The target is a MafI family immunity protein from Gammaproteobacteria.

Target sequence: MFADRIIMFGKRFEGRLDPVLLSGALDYIVYNEESLAFEVLCDHICEYDILITSEEYDEAIRLVEDIGFDLREGPFKYLLSLRK

Starting minibinder sequence: PSKRRSSSRRSRFDLLVEEMDPEVEKEIKEVVRENINTKDPRDIIQIAKERFGDSLIIAYIAVDEYPRLKQ

In silico complex, binder last:
């Protein structure tokens, strides 16, 4: 359901996030675990302090809401602090 | 305050795995190993979730074991 959106979102981080970490996060989609892929990707973004644009933040928040995650939990609560 | 400010570059999932009962973690990995040659990886992940809990941490452990066994 969300695989293409998560892949498109993740590809924006080529050059900013270690390619091994990026591909590892997106690989969960192959196992039909797209929610896990997105959370792992956001976790990497937060752990490595990857700055994100306002457009990237807005899409991340839309994905959080559309997938059904809680913005107050996991890595999602820290994404605002990374917005440029 | 944020957990991401710890000195380690460890993901939230890696920390949660450390807090898990080691025997449960081992059993999840055994489900993958026992079935990898006979079942679709997506079915194996589902079996693990049905047996040990429908949560992302169970899927995280199972998927991470699967690619290493294929390589």
């Amino acid at each position: 359901m969300f695989a293409d959106r998560i892949i498109m979102f993740g590809k924006r981080f080529e050059g900013r996030l270690d390619p091994v970490l990026l591909s590892g996060a997106l690989d969960y989609i192959v196992y039909n675990e797209e929610s896990l892929a997105f959370e792992v990707l956001c976790d990497h973004i937060c752990e490595y302090d990857i700055l994100i644009t306002s457009e990237e933040y807005d899409e991340a928040i839309r994905l959080v809401e559309d997938i059904g995650f809680d913005l107050r939990e996991g890595p999602f609560k820290y994404l605002l602090s990374l917005r440029k | 305050p944020s957990k991401r400010r710890s000195s380690s570059r460890r993901s939230r999932f890696d920390l949660l795995v450390e807090e898990m009962d080691p025997e449960v973690e081992k059993e999840i990995k055994e489900v993958v190993r026992e079935n990898i040659n006979t079942k679709d990886p997506r079915d194996i992940i589902q079996i693990a979730k049905e047996r040990f809990g429908d949560s992302l941490i169970i899927a995280y452990i199972a998927v991470d074991e699967y690619p290493r066994l294929k390589q």

Every structure here is a computed model, and every binding outcome is a prediction drawn from such models rather than a measurement.

## Trial 1

Four substitutions enter the starting binder: serine 6 to alanine, arginine 42 to valine, leucine 56 to asparagine and valine 63 to isoleucine. There is reason to expect that they make binding much stronger.

On binder helix 4, Leu56 lies against target Leu36 and Phe69. Asn56 gives up Phe69 but hydrogen-bonds to target Ser35 and Glu39, suggesting that a polar amide suits this spot. The larger Ile63 keeps target Tyr28 and Tyr31 and also reaches Glu33. Binder Val42, on helix 3, retains the arginine's partners, target Tyr31 and Asn32, while loop position 6 stays unengaged. Binder Arg12 gains a salt bridge to target Asp43. No single substitution can take the credit, and all four carry forward as the baseline.

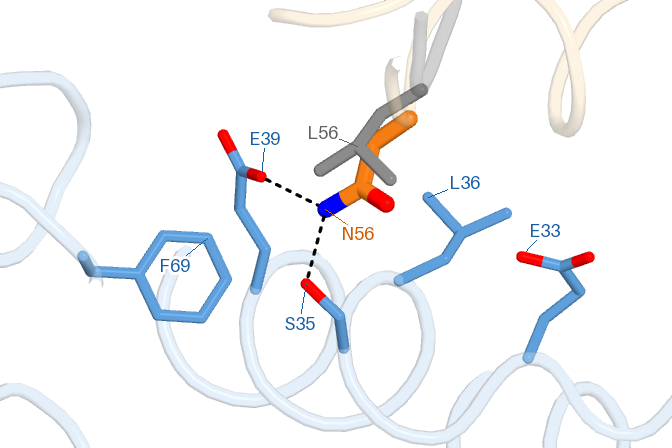
Leucine 56 to asparagine, with the old side chain gray, the new one orange, and target residues including Ser35, Leu36, Glu39 and Phe69 blue. Throughout, dashed lines are the polar contacts of just the one model drawn; the text goes by what most predictions agree on, which may be fewer bonds.

## Trial 2

Valine 42 to threonine, placed in the baseline, leaves predicted binding about where it was. Threonine replaces a methyl with a hydroxyl and only grazes target Tyr31 and Asn32. Contacts gained between binder Arg9 and target Tyr48, and binder Ile45 and target Glu33, may offset the looser fit. Valine stays.

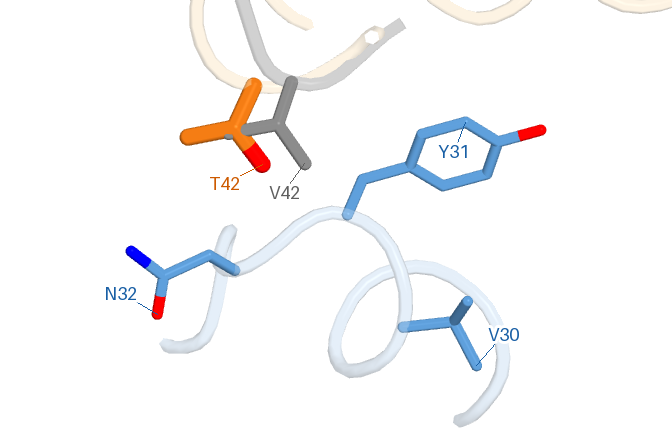
Valine 42 to threonine beside target Val30, Tyr31 and Asn32.

## Trial 3

Given lysine 3 to arginine, phenylalanine 13 to leucine, valine 42 to proline and isoleucine 63 to valine, predicted binding drops sharply.

On binder helix 1, Leu13 keeps target Glu39 and Val40 and adds a backbone hydrogen bond to Asp43, but misses Leu36, which the ring reaches. Pro42 loses target Asn32, Val63 loses target Glu33, and binder Arg12 loses its salt bridge to Asp43. Position 3 stays unengaged. Thinner packing at several sites plausibly adds up, and the baseline stands.

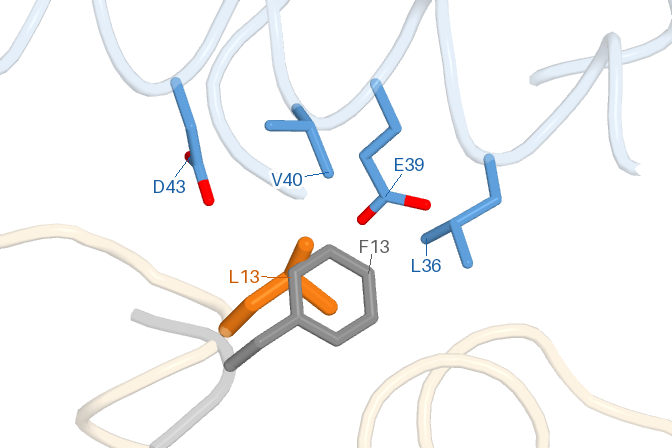
Phenylalanine 13 to leucine with target Leu36, Glu39, Val40 and Asp43.

## Trial 4

Proline 1 to arginine, arginine 4 to isoleucine, serine 11 to glycine and proline 41 to glutamate are together expected to make binding much weaker. The variant cannot be placed reliably, so its contacts offer no explanation. Of the replaced binder residues, only Pro41 sits firmly on the target, at Tyr31, where a charged glutamate might fit poorly. None of the substitutions is kept.

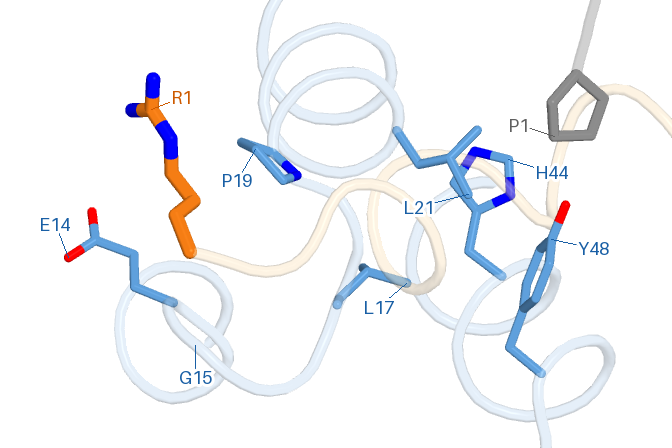
Proline 1 to arginine, overlaid on the baseline pose, with target residues including Glu14, His44 and Tyr48.

## Trial 5

Placing proline 1 to methionine, asparagine 56 to leucine, isoleucine 63 to valine and aspartate 64 to glutamate in the baseline shifts predicted binding very unfavorably.

Binder Leu56 recovers target Phe69 but has no side-chain group to hydrogen-bond with Ser35 or Glu39. Val63 falls short of target Glu33, and the bridge from binder Arg12 to target Asp43 breaks. Met1 finds no lasting partner, and a new hydrogen bond from Glu64 to target Tyr28 apparently cannot compensate. The baseline holds.

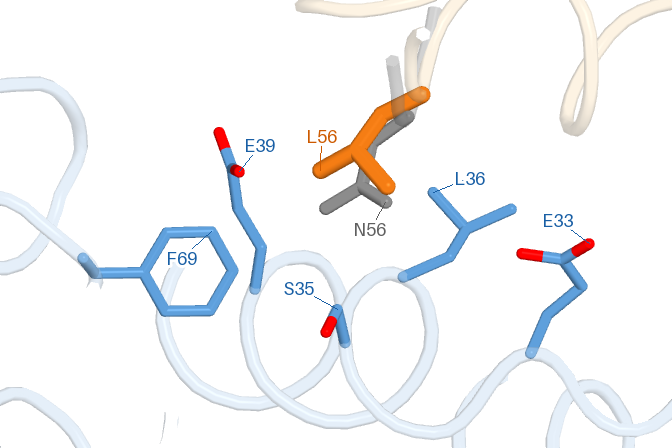
Asparagine 56 to leucine near target Ser35, Leu36, Glu39 and Phe69.

## Trial 6

With arginine 9 to alanine, arginine 12 to lysine, phenylalanine 13 to tyrosine and tyrosine 60 to phenylalanine, modeled binding falls steeply.

Binder Lys12 pairs only with target Glu39, whereas arginine's broad guanidinium group also engages Asp43. Phe60 keeps target Tyr28 but loses Leu36, and Ala9 drops a hydrogen bond to the backbone of target Glu47. Tyr13 preserves its packing and adds a hydrogen bond to target Glu39, yet the losses seem to dominate. The set is discarded.

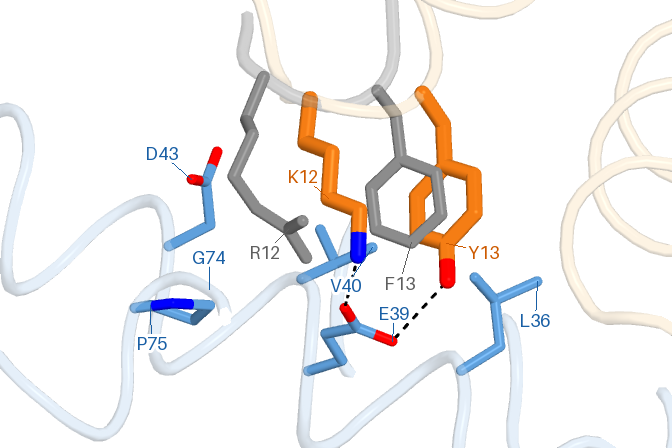
Phenylalanine 13 to tyrosine and arginine 12 to lysine near target Leu36, Glu39, Val40 and Asp43.

## Trial 7

The binder takes arginine 9 to lysine, phenylalanine 13 to leucine, glutamate 27 to lysine and isoleucine 63 to valine. There is reason to expect far weaker binding. No dependable arrangement of the complex emerges, so the new contacts are unknown. Leu13 and Val63 also occur together in trial 3, which casts suspicion on those smaller side chains without isolating either. The baseline is unchanged.

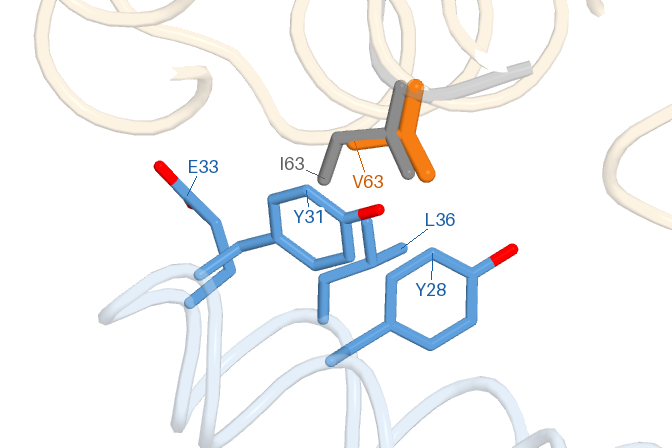
Isoleucine 63 to valine, overlaid on the baseline pose, with target Tyr28, Tyr31, Glu33 and Leu36.

## Trial 8

Arginine 9 to lysine, alone in the baseline, leaves computed binding essentially where it was. This binder loop residue trades a hydrogen bond to the backbone of target Glu47 for packing against Glu47 and Tyr48. The exchange looks even, so this substitution alone is unlikely to explain trial 7. Arginine stays.

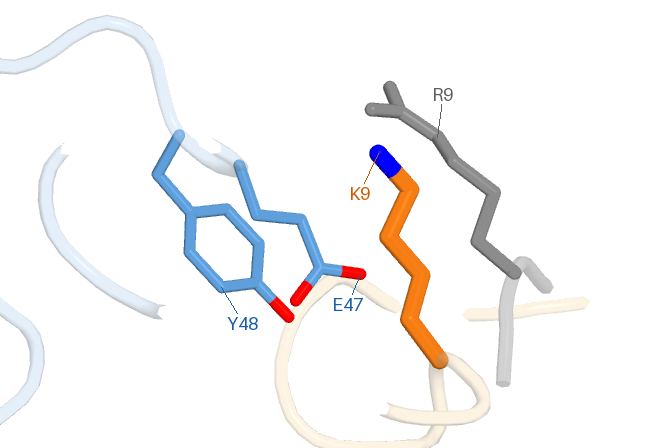
Arginine 9 to lysine near target Glu47 and Tyr48, with the old binder overlaid on the new pose.

## Trial 9

Given serine 11 to histidine, arginine 12 to tyrosine, valine 42 to methionine and isoleucine 63 to tyrosine, predicted binding drops greatly. The binder's placement is too uncertain for contacts to be read. Chemically, Tyr12 cannot replace the salt bridges to target Glu39 and Asp43, and Tyr63 may crowd target Tyr28 and Tyr31. Nothing carries forward.

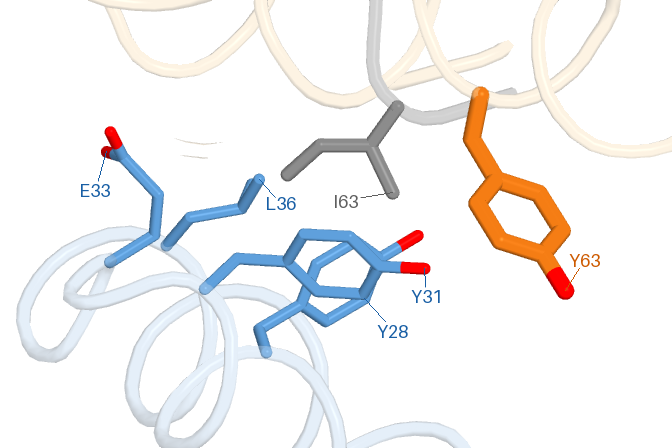
Isoleucine 63 to tyrosine, overlaid on the baseline pose, with target Tyr28, Tyr31, Glu33 and Leu36.

## Trial 10

Arginine 4 to valine is expected to make binding neither appreciably stronger nor weaker. Neither side chain holds on to the target from this binder loop, which probably explains why the charge is dispensable. Binder Arg9 picks up target Tyr48 without evident benefit, and the baseline remains.

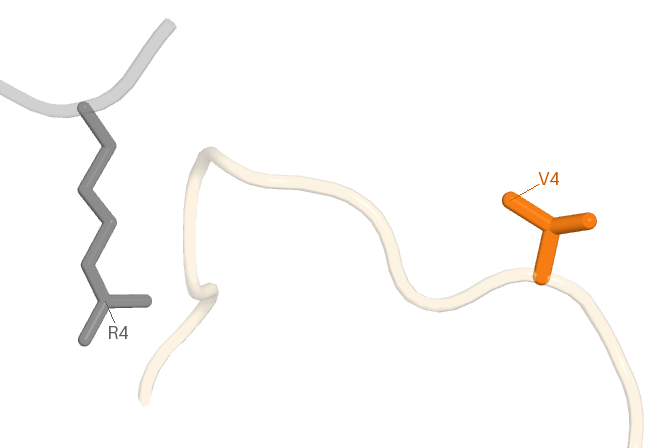
Arginine 4 to valine, with the old binder overlaid on the new pose and no target residue near enough to draw.

## Trial 11

Proline 67 to lysine, placed in the baseline, shifts predicted binding very favorably.

On binder helix 4, Pro67 only brushes target Tyr31. Lys67 rests against that ring and forms a salt bridge with target Asp27. Lysine seems suited to both neighbors, offering a hydrocarbon stem to the ring and a positive tip to the acid; removing proline may also steady the helix. Binder Ile45 gains contact with target Glu33 as well. This variant becomes the baseline.

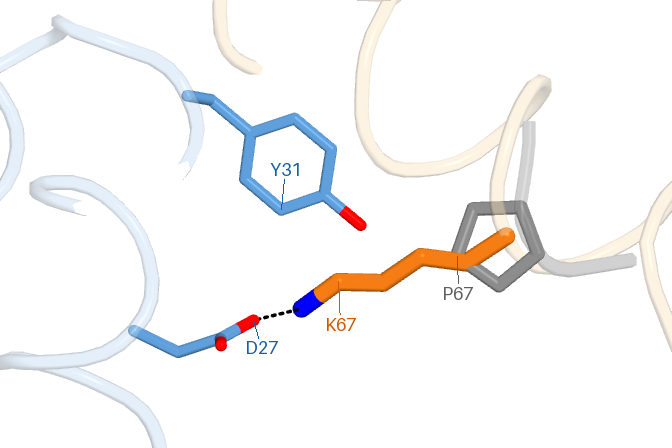
Proline 67 to lysine beside target Asp27 and Tyr31.

## Trial 12

With phenylalanine 52 to leucine, isoleucine 61 to valine, isoleucine 63 to valine and lysine 67 to proline, modeled binding drops sharply. Binder Pro67 forfeits the bridge to target Asp27 and most of the contact with Tyr31, while Val63 loses target Glu33. Positions 52 and 61 have no lasting target partners before or after. Trial 11 suggests that losing Lys67 explains much of the decline. The baseline is retained.

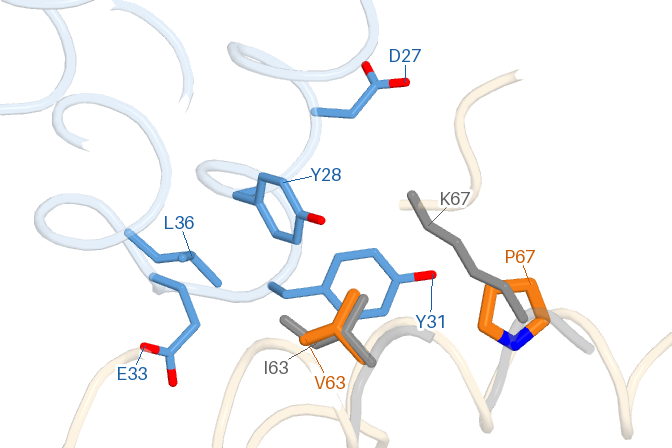
Isoleucine 63 to valine and lysine 67 to proline near target Asp27, Tyr28, Tyr31 and Glu33.

## Trial 13

Arginine 9 to lysine, now alongside binder Lys67, is expected to leave binding about as strong as before. In this background neither residue engages the target consistently. Together with trial 8, this suggests that the earlier contacts of position 9 matter little. Arginine stays.

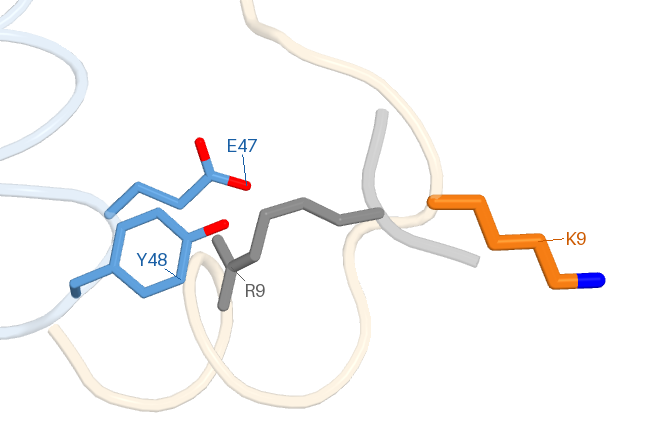
Arginine 9 to lysine with target Glu47 and Tyr48.

## Trial 14

Isoleucine 63 to methionine, introduced into the baseline, shifts predicted binding unfavorably. Binder Met63 keeps target Tyr28 and Tyr31 but loses Glu33. Its neighbors loosen too: binder Ile45 and Tyr66 leave target Tyr31, and binder Tyr60 leaves target Tyr28. Branched isoleucine may organize this cluster better than a flexible, unbranched chain, and it is retained.

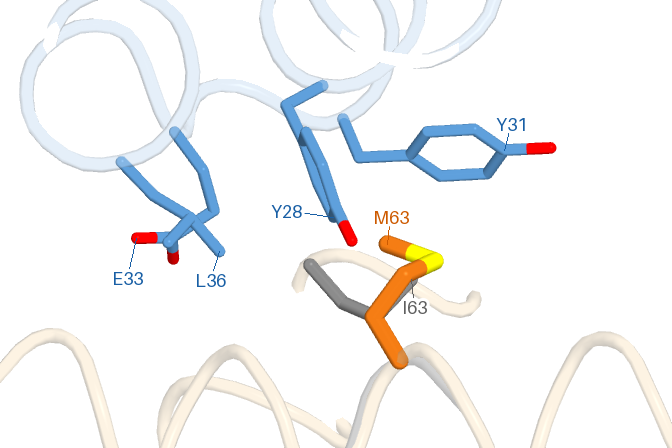
Isoleucine 63 to methionine among target Tyr28, Tyr31, Glu33 and Leu36.

## Trial 15

Given lysine 3 to valine, computed binding stays roughly level. This binder loop position makes no persistent target contact with either side chain, so there is probably little to gain or lose. The baseline keeps lysine.

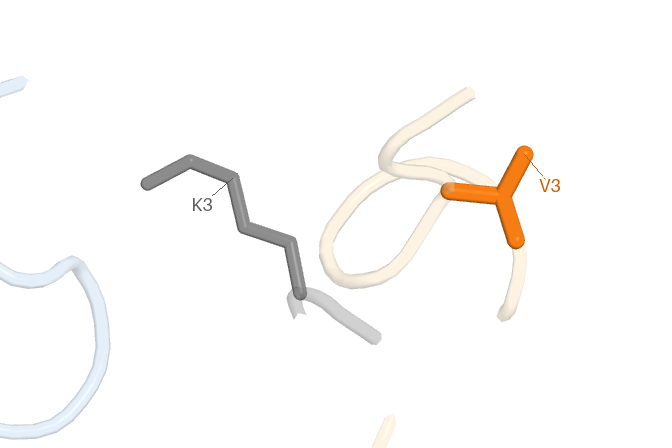
Lysine 3 to valine, with the old binder overlaid on the new pose and no target residue near enough to draw.

## Trial 16

There is reason to expect that arginine 12 to leucine makes binding weaker. Binder Arg12 forms salt bridges with target Glu39 and Asp43 and a backbone hydrogen bond with Glu47. Leu12 manages only a backbone hydrogen bond to Asp43. This isolated change suggests that the acidic patch rewards a positive partner. Arginine stays.

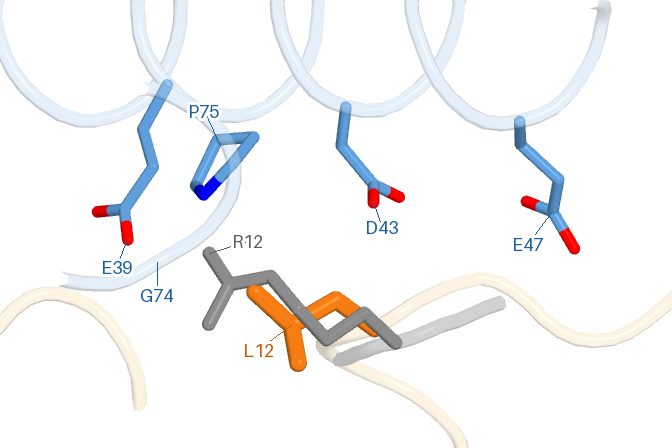
Arginine 12 to leucine near target Glu39, Asp43 and Glu47.

## Trial 17

Placing arginine 9 to asparagine, phenylalanine 13 to leucine, valine 42 to leucine and asparagine 56 to tryptophan in the baseline shifts predicted binding very unfavorably.

Binder Trp56 touches only target Leu36, without the hydrogen bonds to Ser35 and Glu39. Leu13 loses target Leu36, Leu42 loses target Asn32, and position 9 stays unengaged. The binder moves on the target, possibly to accommodate the bulky indole, and its Arg12 no longer bridges to Asp43. New hydrogen bonds from binder Ser11 to target Asp43 and binder Asp64 to target Tyr28 seem insufficient. The baseline stands.

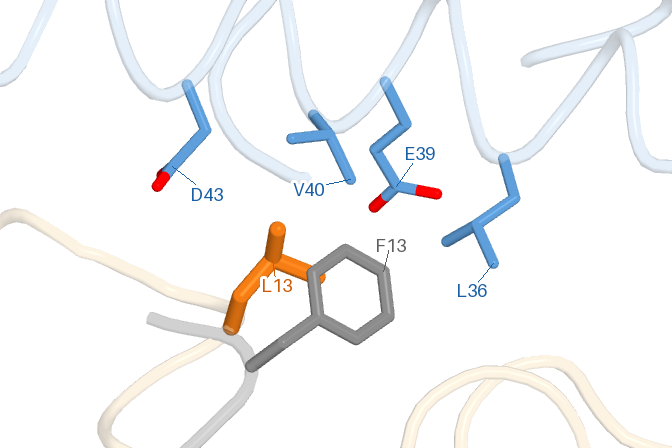
Phenylalanine 13 to leucine beside target Leu36, Glu39, Val40 and Asp43.

## What the predictions favor

The best design is that of trial 11, predicted to bind far better than the start. It carries serine 6 to alanine, arginine 42 to valine, leucine 56 to asparagine, valine 63 to isoleucine and proline 67 to lysine.

Final sequence: PSKRRASSRRSRFDLLVEEMDPEVEKEIKEVVRENINTKDPVDIIQIAKERFGDSNIIAYIAIDEYKRLKQ

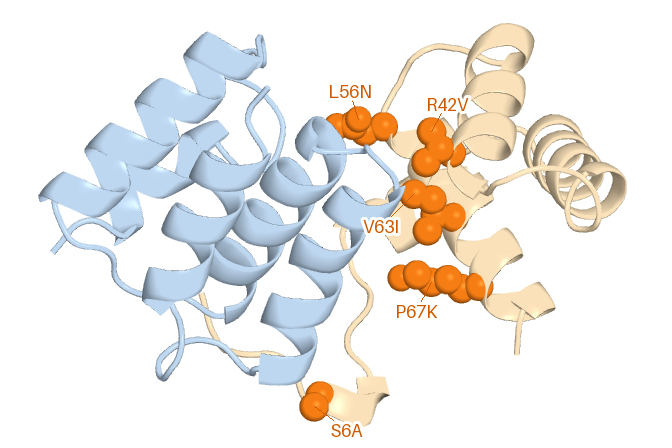
The final complex, with the target pale blue, the binder pale orange and side chains that differ from the start as orange spheres.

The predictions favor close packing around the target's tyrosines, combined with positive partners for its acids. Single substitutions give the clearest support for three binder residues: Lys67 at target Asp27 and Tyr31, Arg12 across target Glu39 and Asp43, and branched, hydrophobic Ile63 against target Tyr28, Tyr31 and Glu33.

Combined substitutions suggest, less firmly, a small hydrogen-bonding residue such as Asn56 for target Ser35 and Glu39, and an aromatic one such as Phe13 for target Leu36 and Val40. In the final model, binder Pro41, Val42, Ile45 and Tyr66 surround target Tyr31, binder Tyr60 covers target Tyr28 and Leu36, and binder Gln46, Lys49 and Ala59 meet target Glu33.

The predictions disfavor losing the charge at binder position 12, methionine at 63 and proline at 67. Leucine at 13, valine at 63 and large hydrophobic residues at 56 also look worth avoiding, though none is tested alone. The single changes tried at loop positions 3, 4 and 9 make little predicted difference.